The target is the ER-bound oxygenase mpaB/mpaB'/rubber oxygenase catalytic domain-containing protein from bacteria.

Target sequence: MYDKPFTKQIEDLDPKEDFEKICFLLTYHCFPWDMEKALEFALFRTFAVPSVSRLLVATGEFIKHTRKRYDDTELLLYEILENGIDSERGSAAIDRINNMHGRYKIPNRDYLYVLSTFVFEPIRWMDQWGWRPFTTGEKEAILNNYLKLGGRMHITDIPQTLADFEAFNLAYEREHFEFHASNAAVGNKTLDLLLGFYMPKWLFPVGKPVALCLMDAPLRKAMGYQKPPNWLIKTIKQSMILRGRLLRWLPERKKAMLGTLRKRKTYPQGYKVEELGTFR

Starting minibinder sequence: SPEEELDKLLDEYEEEGDDFDPQKIFDFLFKYGGKNALFLFIAFFLYKIIGSEFFKKLFKSLFKIFKKK

Co-folded model of the target and the binder:
Amino acid sequence: MYDKPFTKQIEDLDPKEDFEKICFLLTYHCFPWDMEKALEFALFRTFAVPSVSRLLVATGEFIKHTRKRYDDTELLLYEILENGIDSERGSAAIDRINNMHGRYKIPNRDYLYVLSTFVFEPIRWMDQWGWRPFTTGEKEAILNNYLKLGGRMHITDIPQTLADFEAFNLAYEREHFEFHASNAAVGNKTLDLLLGFYMPKWLFPVGKPVALCLMDAPLRKAMGYQKPPNWLIKTIKQSMILRGRLLRWLPERKKAMLGTLRKRKTYPQGYKVEELGTFR
Amino acid sequence: SPEEELDKLLDEYEEEGDDFDPQKIFDFLFKYGGKNALFLFIAFFLYKIIGSEFFKKLFKSLFKIFKKK
């Protein structure tokens, strides 16, 4: 196994005190690609909930300006992860999220579910396909980070342990994952966007079945997606496991590639945090 | 040169991340790789999903070997 200096650095950190630093190291050094994809799939998973997807369709902005809406969401999260919840930029990003959410009557359970996906989808991703699973301390840091963020977003009744929060996450999905046309409308636009990061549009008929192999059966059913052939599911999952094994022999990313500093077509001249998620 | 164009494209990819248009790299590889374009695109795809400097160097070496002569 290759020397892993950032993983060793985390071992010396306290999940109760240093949880933001731990999350930064996991996201930008230990698992940069995997964490990014896990969070993208966490967001995608929320579209399996009709109350979430109907709202996104009703606003119209997501369907008409999918890239901008996706970019705004991602940048708000990156501002928080990179700068910290209490920083000037992180707190401004949280204020933008709260302003956007205040325009709609969204029940606390839906906010709580979305928050839970950012906790458990990365954990589940690393258990399946990461070059190592998260340690107990790292999982507690992820929980602590999102407990603090959830409090600042005025989400109430957040379960305080991983076990209780996971029980909520699973129960919510059993109750609320259900096919709706809005799920498919939002999901299809988002899937096209995600595939467009990797391949030209003419390859999408090949790429879509591959992406479906990474989804579980409840998600595919709620989105109206057909199950791919078992041989393809096995092939894609084994390829992801092999990728994880190869990463054990490669260095962690030495230089953080900050998402807030990426060049984006949505903001060719850069952006101000106050502009993110604006409708005009 | 083709190698200098590739370096510029890879710099652009590193700045833009997911905003980088994969059609751009495919068109470049088709222009200089001909029948090897799909193979080279798969190599770029592997570089992207693994995300290591080793695989960046490997991709550039494969381009140099398999471009049109």

All structures, and all gains, losses or ties in binding, are computed rather than measured.

## Variant 1

D19Y+P22M is predicted to bind more weakly than the starting design, which remains the template, the best design so far. Binder loop residue D19 forms a salt bridge with target R67 and hydrogen bonds with target K265, despite lying near the like-charged target D71. Y19 gives these up, packing against target R67, D71, F197, R262 and R264 and hydrogen bonding to E74 and R264. In binder helix 2, M22 keeps proline's contacts with target Y198 and M199 but loses G196. The added aromatic packing may not repay the lost charge pair, although either swap could be responsible.

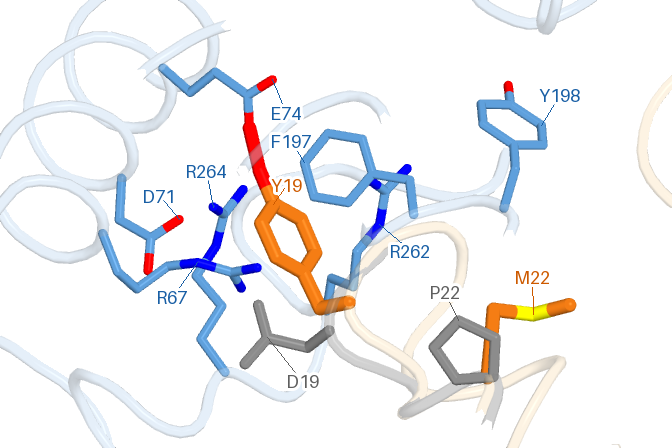
D19Y+P22M near target R67, D71, E74, F197, Y198 and R264, with old side chains in gray, new ones in orange and target residues in blue. Throughout, dashed lines are the polar contacts of just the one model drawn; some don't hold up in repeat predictions, and the text doesn't count them.

## Variant 2

The binder receives E14R+D19E, and the predicted outcome is a steep decline in binding. The template is kept. Binder E14, in helix 1, only grazes target M257, whereas D19 is closely engaged with target R67, R264 and K265. The variant cannot be placed reliably on the target, so its new contacts are unknown. Glutamate's extra methylene may misplace the charge at position 19, but the charge reversal at 14 could also matter.

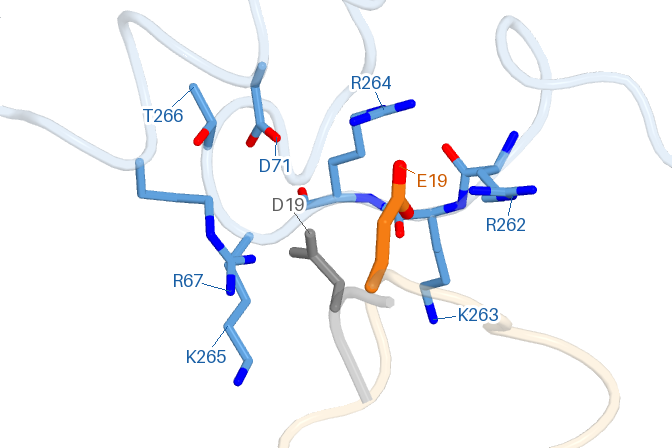
D19E, with the variant laid onto the earlier design's pose, near target R67, D71, R264 and K265.

## Variant 3

When D19W+F55W is introduced into the template, modelled binding declines, and the swaps are dropped. Binder W19 packs against target R67, D71, F197 and R264 and hydrogen bonds to D71, but like tyrosine it forfeits the R67 salt bridge and the bonds to K265. In binder helix 4, F55 rests on target L250, which the larger W55 only brushes. Both losses plausibly contribute.

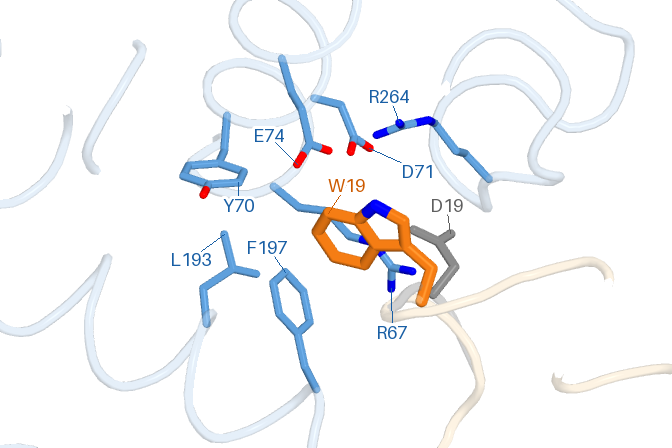
D19W among target R67, D71, E74, F197 and R264.

## Variant 4

Against the template, D18S+I50L is computed to be weaker and is not retained. Binder loop residue D18 packs on target F197 and forms a salt bridge with K37, but lies close to the acidic E36 and E40. S18 trades both the attraction and the repulsion for a hydrogen bond to target E36, keeping the F197 contact. In a later binder loop, I50 lightly touches target R243, L247 and L250, while L50 packs against R243 and L247. These exchanges look reasonable and do not readily explain the decline.

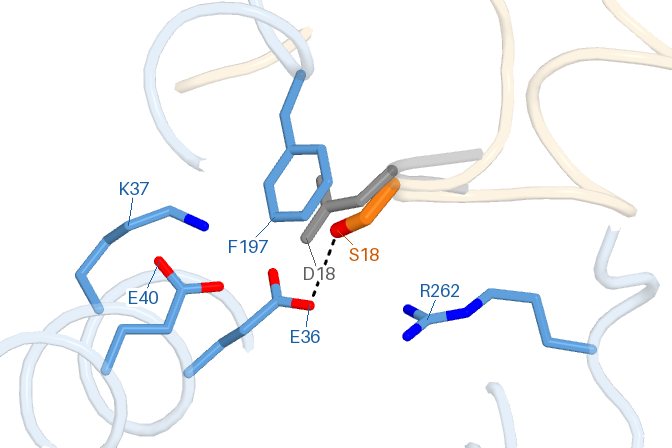
D18S beside target E36, K37, E40 and F197.

## Variant 5

The next change is E15D+F41H, and the expected outcome is a large loss of binding. The template stands. In binder helix 1, D15 preserves the backbone hydrogen bond from E15 to target K263 and adds a salt bridge to it. In helix 3, F41 lightly touches target Y198, M199, P200 and L203, whereas H41 makes no lasting contact. Elsewhere, binder D18 loses its salt bridge to target K37, while binder D19 and F26 gain contacts with target R264 and L203, respectively. A polar histidine beside this hydrophobic patch is the likelier cause, though it is not tested alone.

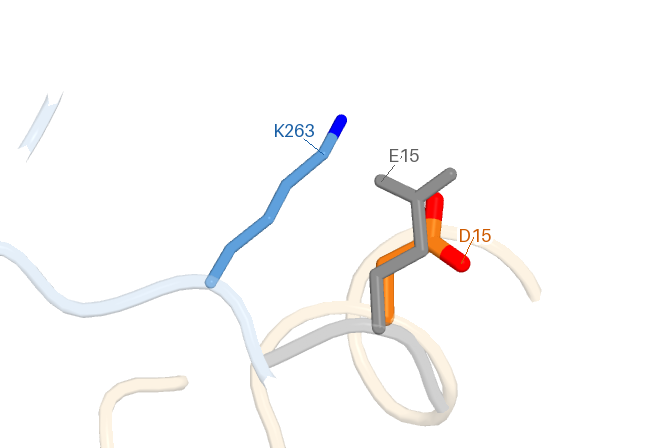
E15D next to target K263.

## Variant 6

With D18G+I50V in the template, predicted binding falls sharply, and neither swap is kept. Binder G18 has no side chain to pair with target K37 and only skims R67, F197 and R262. Binder V50 stays marginally in touch with target R243 and L247, and its neighbor I49 stops packing on R243. Trimming both side chains probably leaves the interface underfilled, and glycine may also loosen the loop.

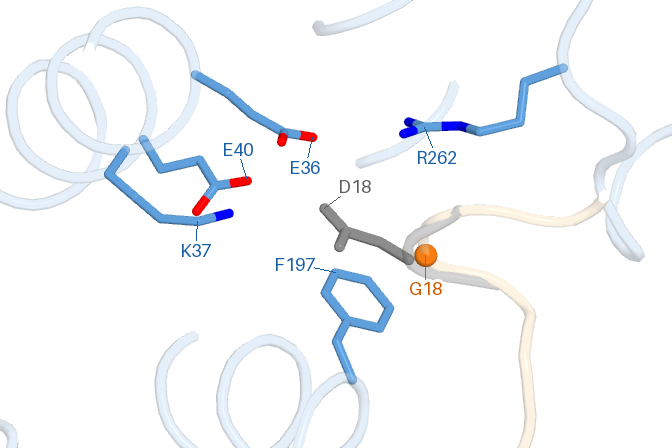
D18G near target E36, K37, E40, F197 and R262.

## Variant 7

E16S+K48R is predicted to be about equivalent to the template, which stays in place. In binder helix 1, S16 is as loosely associated with target R262 and K263 as E16 is. In helix 3, R48 reproduces the lysine's hydrogen bond to the backbone of target F197 and its packing on Y198. One long, basic side chain appears to stand in for the other.

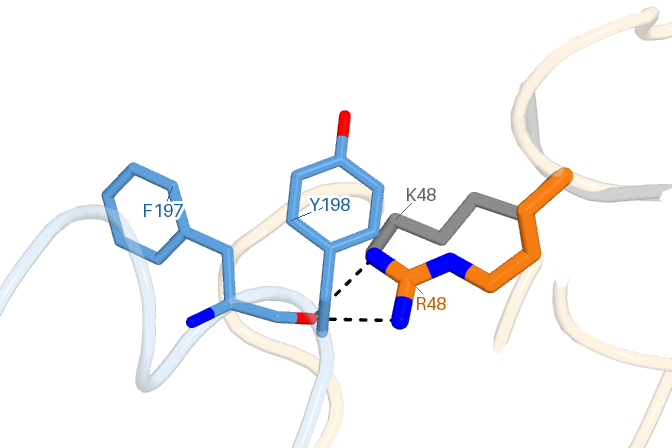
K48R beside target F197 and Y198.

## Variant 8

The binder is changed by E14D+D18E, and the computed result is a decline, so the template is unchanged. Binder D14, like E14, scarcely reaches target M257. E18 keeps the salt bridge to target K37 and the packing on F197, but now presses against E36 and approaches E74 as well as E40. Extending a negative charge further into this acidic cluster probably costs more than is gained from a new contact between binder F54 and target L250.

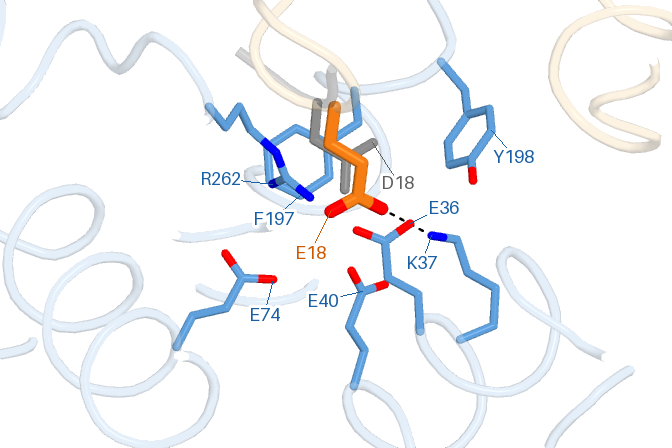
D18E among target E36, K37, E40, E74 and F197.

## Variant 9

When E16Y+D18N is introduced, predicted binding improves, and this variant becomes the template. Binder Y16 packs against target K263, which E16 only grazes; an aromatic ring suits the aliphatic stem of a lysine. N18 gives up the salt bridge to target K37 but escapes repulsion from E36 and E40, hydrogen bonds to E36 and still packs on F197. Binder D19 also gains a salt bridge to target R262. Because S18 makes similar contacts in a weaker variant, removing the charge cannot be assumed to explain the gain. Asparagine's shape, the tyrosine or both may be needed.

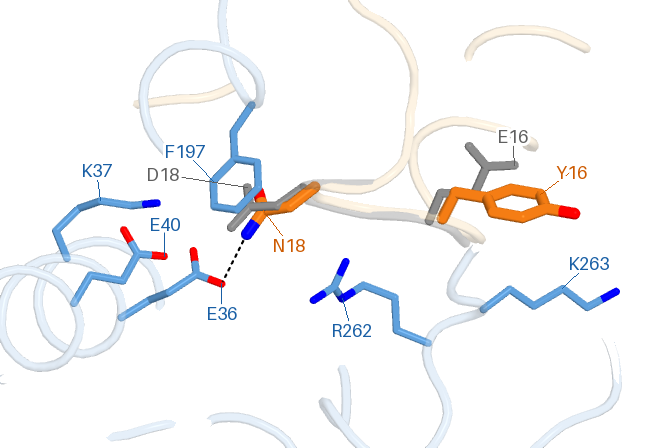
E16Y+D18N near target E36, K37, E40, F197, R262 and K263.

## Variant 10

Relative to the new template, K48Q+G51P is modelled as stronger and takes its place. Binder Q48 still packs on target Y198, but hydrogen bonds to the backbone of Y198 instead of F197, and its own backbone bonds to target W33. In the following loop, G51 has no persistent contact, whereas P51 packs on target W33. Proline offers a good surface for an indole ring and may also stiffen the loop. Binder D19, F41 and I50 gain packing on target K265, P200 and R243, respectively, although D19 loses its salt bridge to R262. The pair seems to seat the binder more snugly, and the credit cannot be divided.

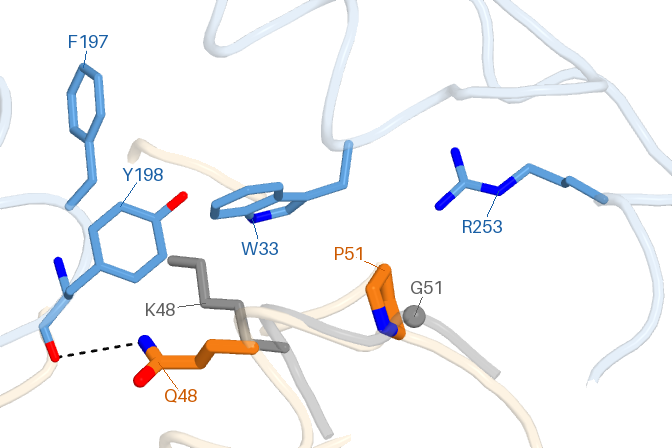
K48Q+G51P near target W33, F197, Y198 and R253.

## Variant 11

The swaps I49V+K57N are made, with essentially no change in predicted binding, and are not carried forward. In binder helix 3, V49 keeps the packing on target W33 and the backbone hydrogen bond to R243, losing only the packing on R243. That contact appears dispensable here. Binder position 57, in helix 4, has no steady contact as either lysine or asparagine.

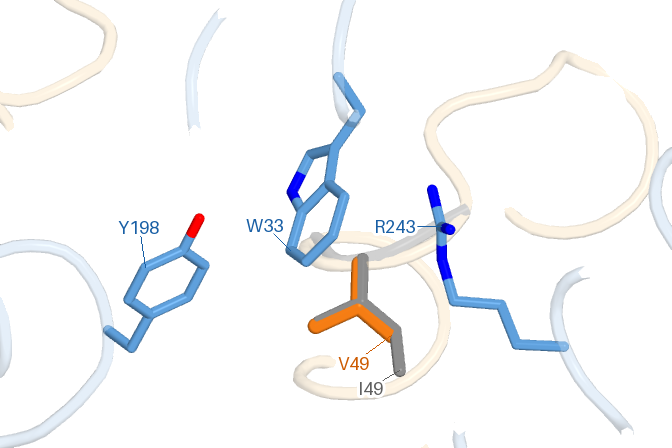
I49V near target W33, Y198 and R243.

## Variant 12

When F45I+F54M enters the template, computed binding declines, and the pair is discarded. In binder helix 3, F45 packs on target Y198, which the shorter, branched I45 hardly reaches. In helix 4, M54 preserves phenylalanine's contact with target L250. Binder F41 loses its packing on target P200, and Q48 exchanges its hydrogen bonds to target W33 and Y198 for one to the F197 backbone. This pattern suggests that the ring at 45 helps position helix 3, though M54 may contribute to the loss.

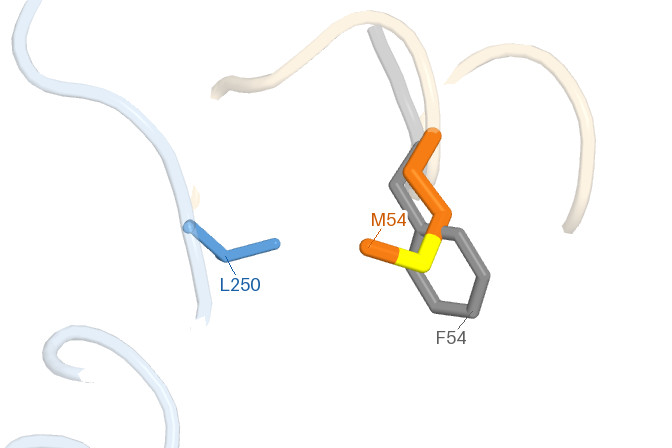
F54M next to target L250.

## Variant 13

K8E+K57N is expected to bind about as well as the template, which is retained. Neither binder position 8, in helix 1, nor position 57 contacts the target consistently before or after the swaps. Binder E15 picks up a backbone hydrogen bond with target K263, to no evident effect. Charge changes at these sites appear to be tolerated.

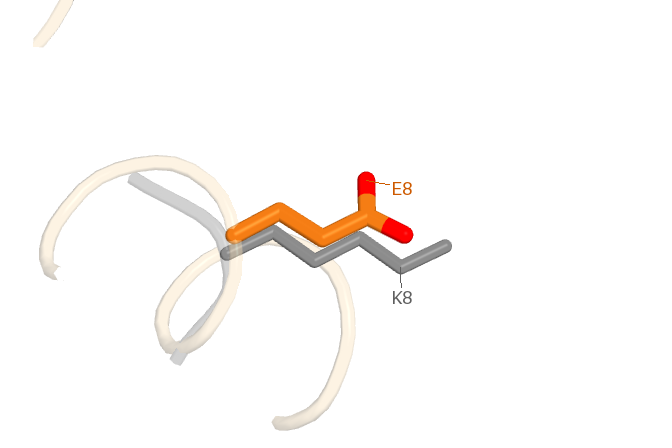
K8E, with no target residue close enough to be drawn.

## Variant 14

The binder receives P2A+I49V, and the modelled outcome is no appreciable change. The template remains. Binder position 2, at the start of helix 1, makes no sustained contact as proline or alanine. V49 again keeps the packing on target W33 and the backbone bond to R243, supporting the inference that a smaller branched side chain suffices.

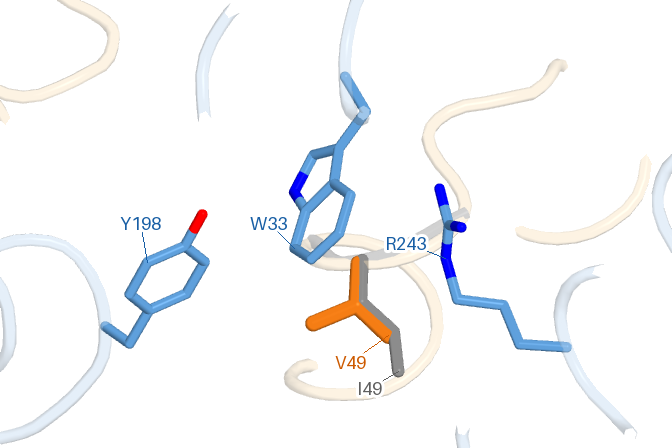
I49V alongside target W33, Y198 and R243.

## Variant 15

On introducing I49V+F55T, predicted binding holds steady, and the template is again kept. Binder V49 retains the same contacts with target W33 and R243. T55 loses phenylalanine's packing on target L250 and finds no replacement. Since I49V also appears in other neutral variants, the contact from position 55 probably contributes little in this template.

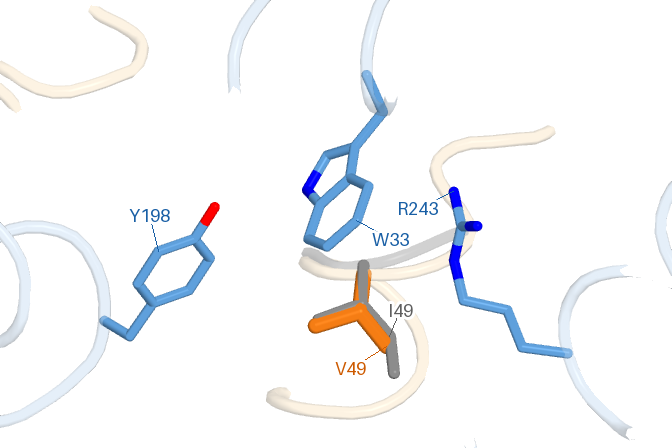
I49V with target W33, Y198 and R243 nearby.

## Variant 16

Compared with the template, E15Q+F55W is predicted to be weaker and is set aside. Binder E15 here packs on target K263 and forms a salt bridge with it; Q15 keeps the packing but replaces the charge pair with hydrogen bonds. W55 loses contact with target L250. Binder F41 also pulls away from target M199 and P200, and Q48 loses its backbone bond to target W33 while gaining a bond to F197. T55 gives up L250 without penalty, so the lost salt bridge or a shift caused by the bulky tryptophan is the more plausible explanation.

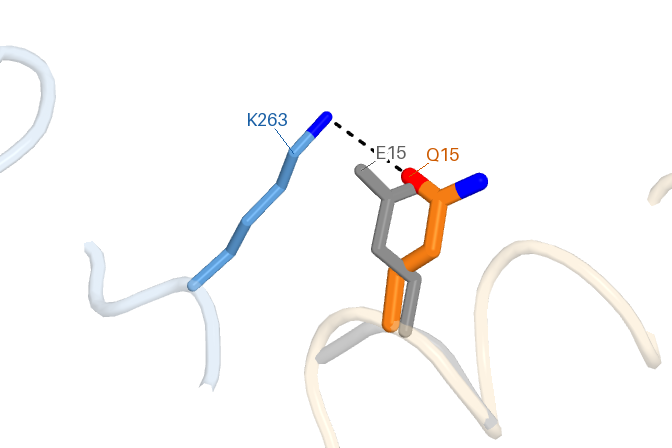
E15Q next to target K263.

## The final design

The best design overall is variant 10, which carries E16Y+D18N+K48Q+G51P. It is predicted to bind far more strongly than the starting design, and its interface is modelled with confidence.

Final sequence: SPEEELDKLLDEYEEYGNDFDPQKIFDFLFKYGGKNALFLFIAFFLYQIIPSEFFKKLFKSLFKIFKKK

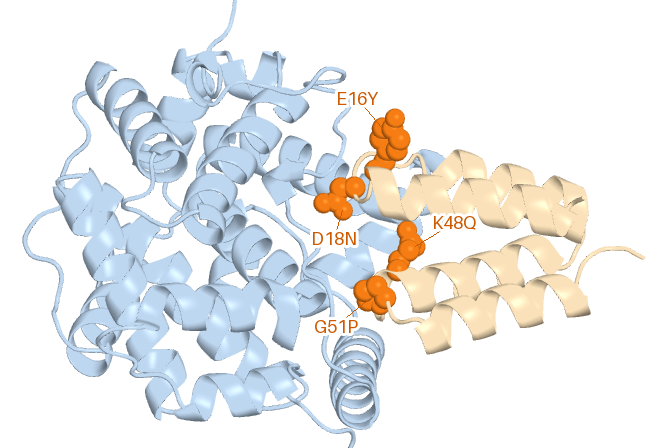
The whole final complex, with the target in pale blue, the binder in pale orange and side chains that differ from the start as orange spheres.

## What the predictions favor

Because every variant combines swaps, preferences at single positions are inferences. Along the target's basic R262–K265 loop, the predictions favor glutamate at binder position 15 and tyrosine at 16, both against target K263, and aspartate at 19, paired with target R67. Every variant that replaces D19, whether with an aromatic residue or with glutamate, fares worse. At binder position 18, facing target E36 and F197, they favor asparagine, a compact neutral hydrogen bonder; variants with serine, glycine or glutamate all decline.

The target's largely hydrophobic F197–L203 stretch is covered by binder P22, Q23, F26, F41, F45 and Q48. The predictions favor phenylalanine at 41 and 45 and a glutamine at 48 that can bond to the target backbone, while Q23 and F26 are untested. Around target W33 and R243, they favor isoleucine or valine at binder position 49, isoleucine at 50 and proline at 51. Binder F54 and F55 rest on target L250, although threonine serves at 55, and positions 2, 8 and 57 tolerate the swaps tried. Also best avoided, on these predictions, are histidine at 41, isoleucine at 45, methionine at 22, tryptophan at 55 and either aspartate or glutamine at 15.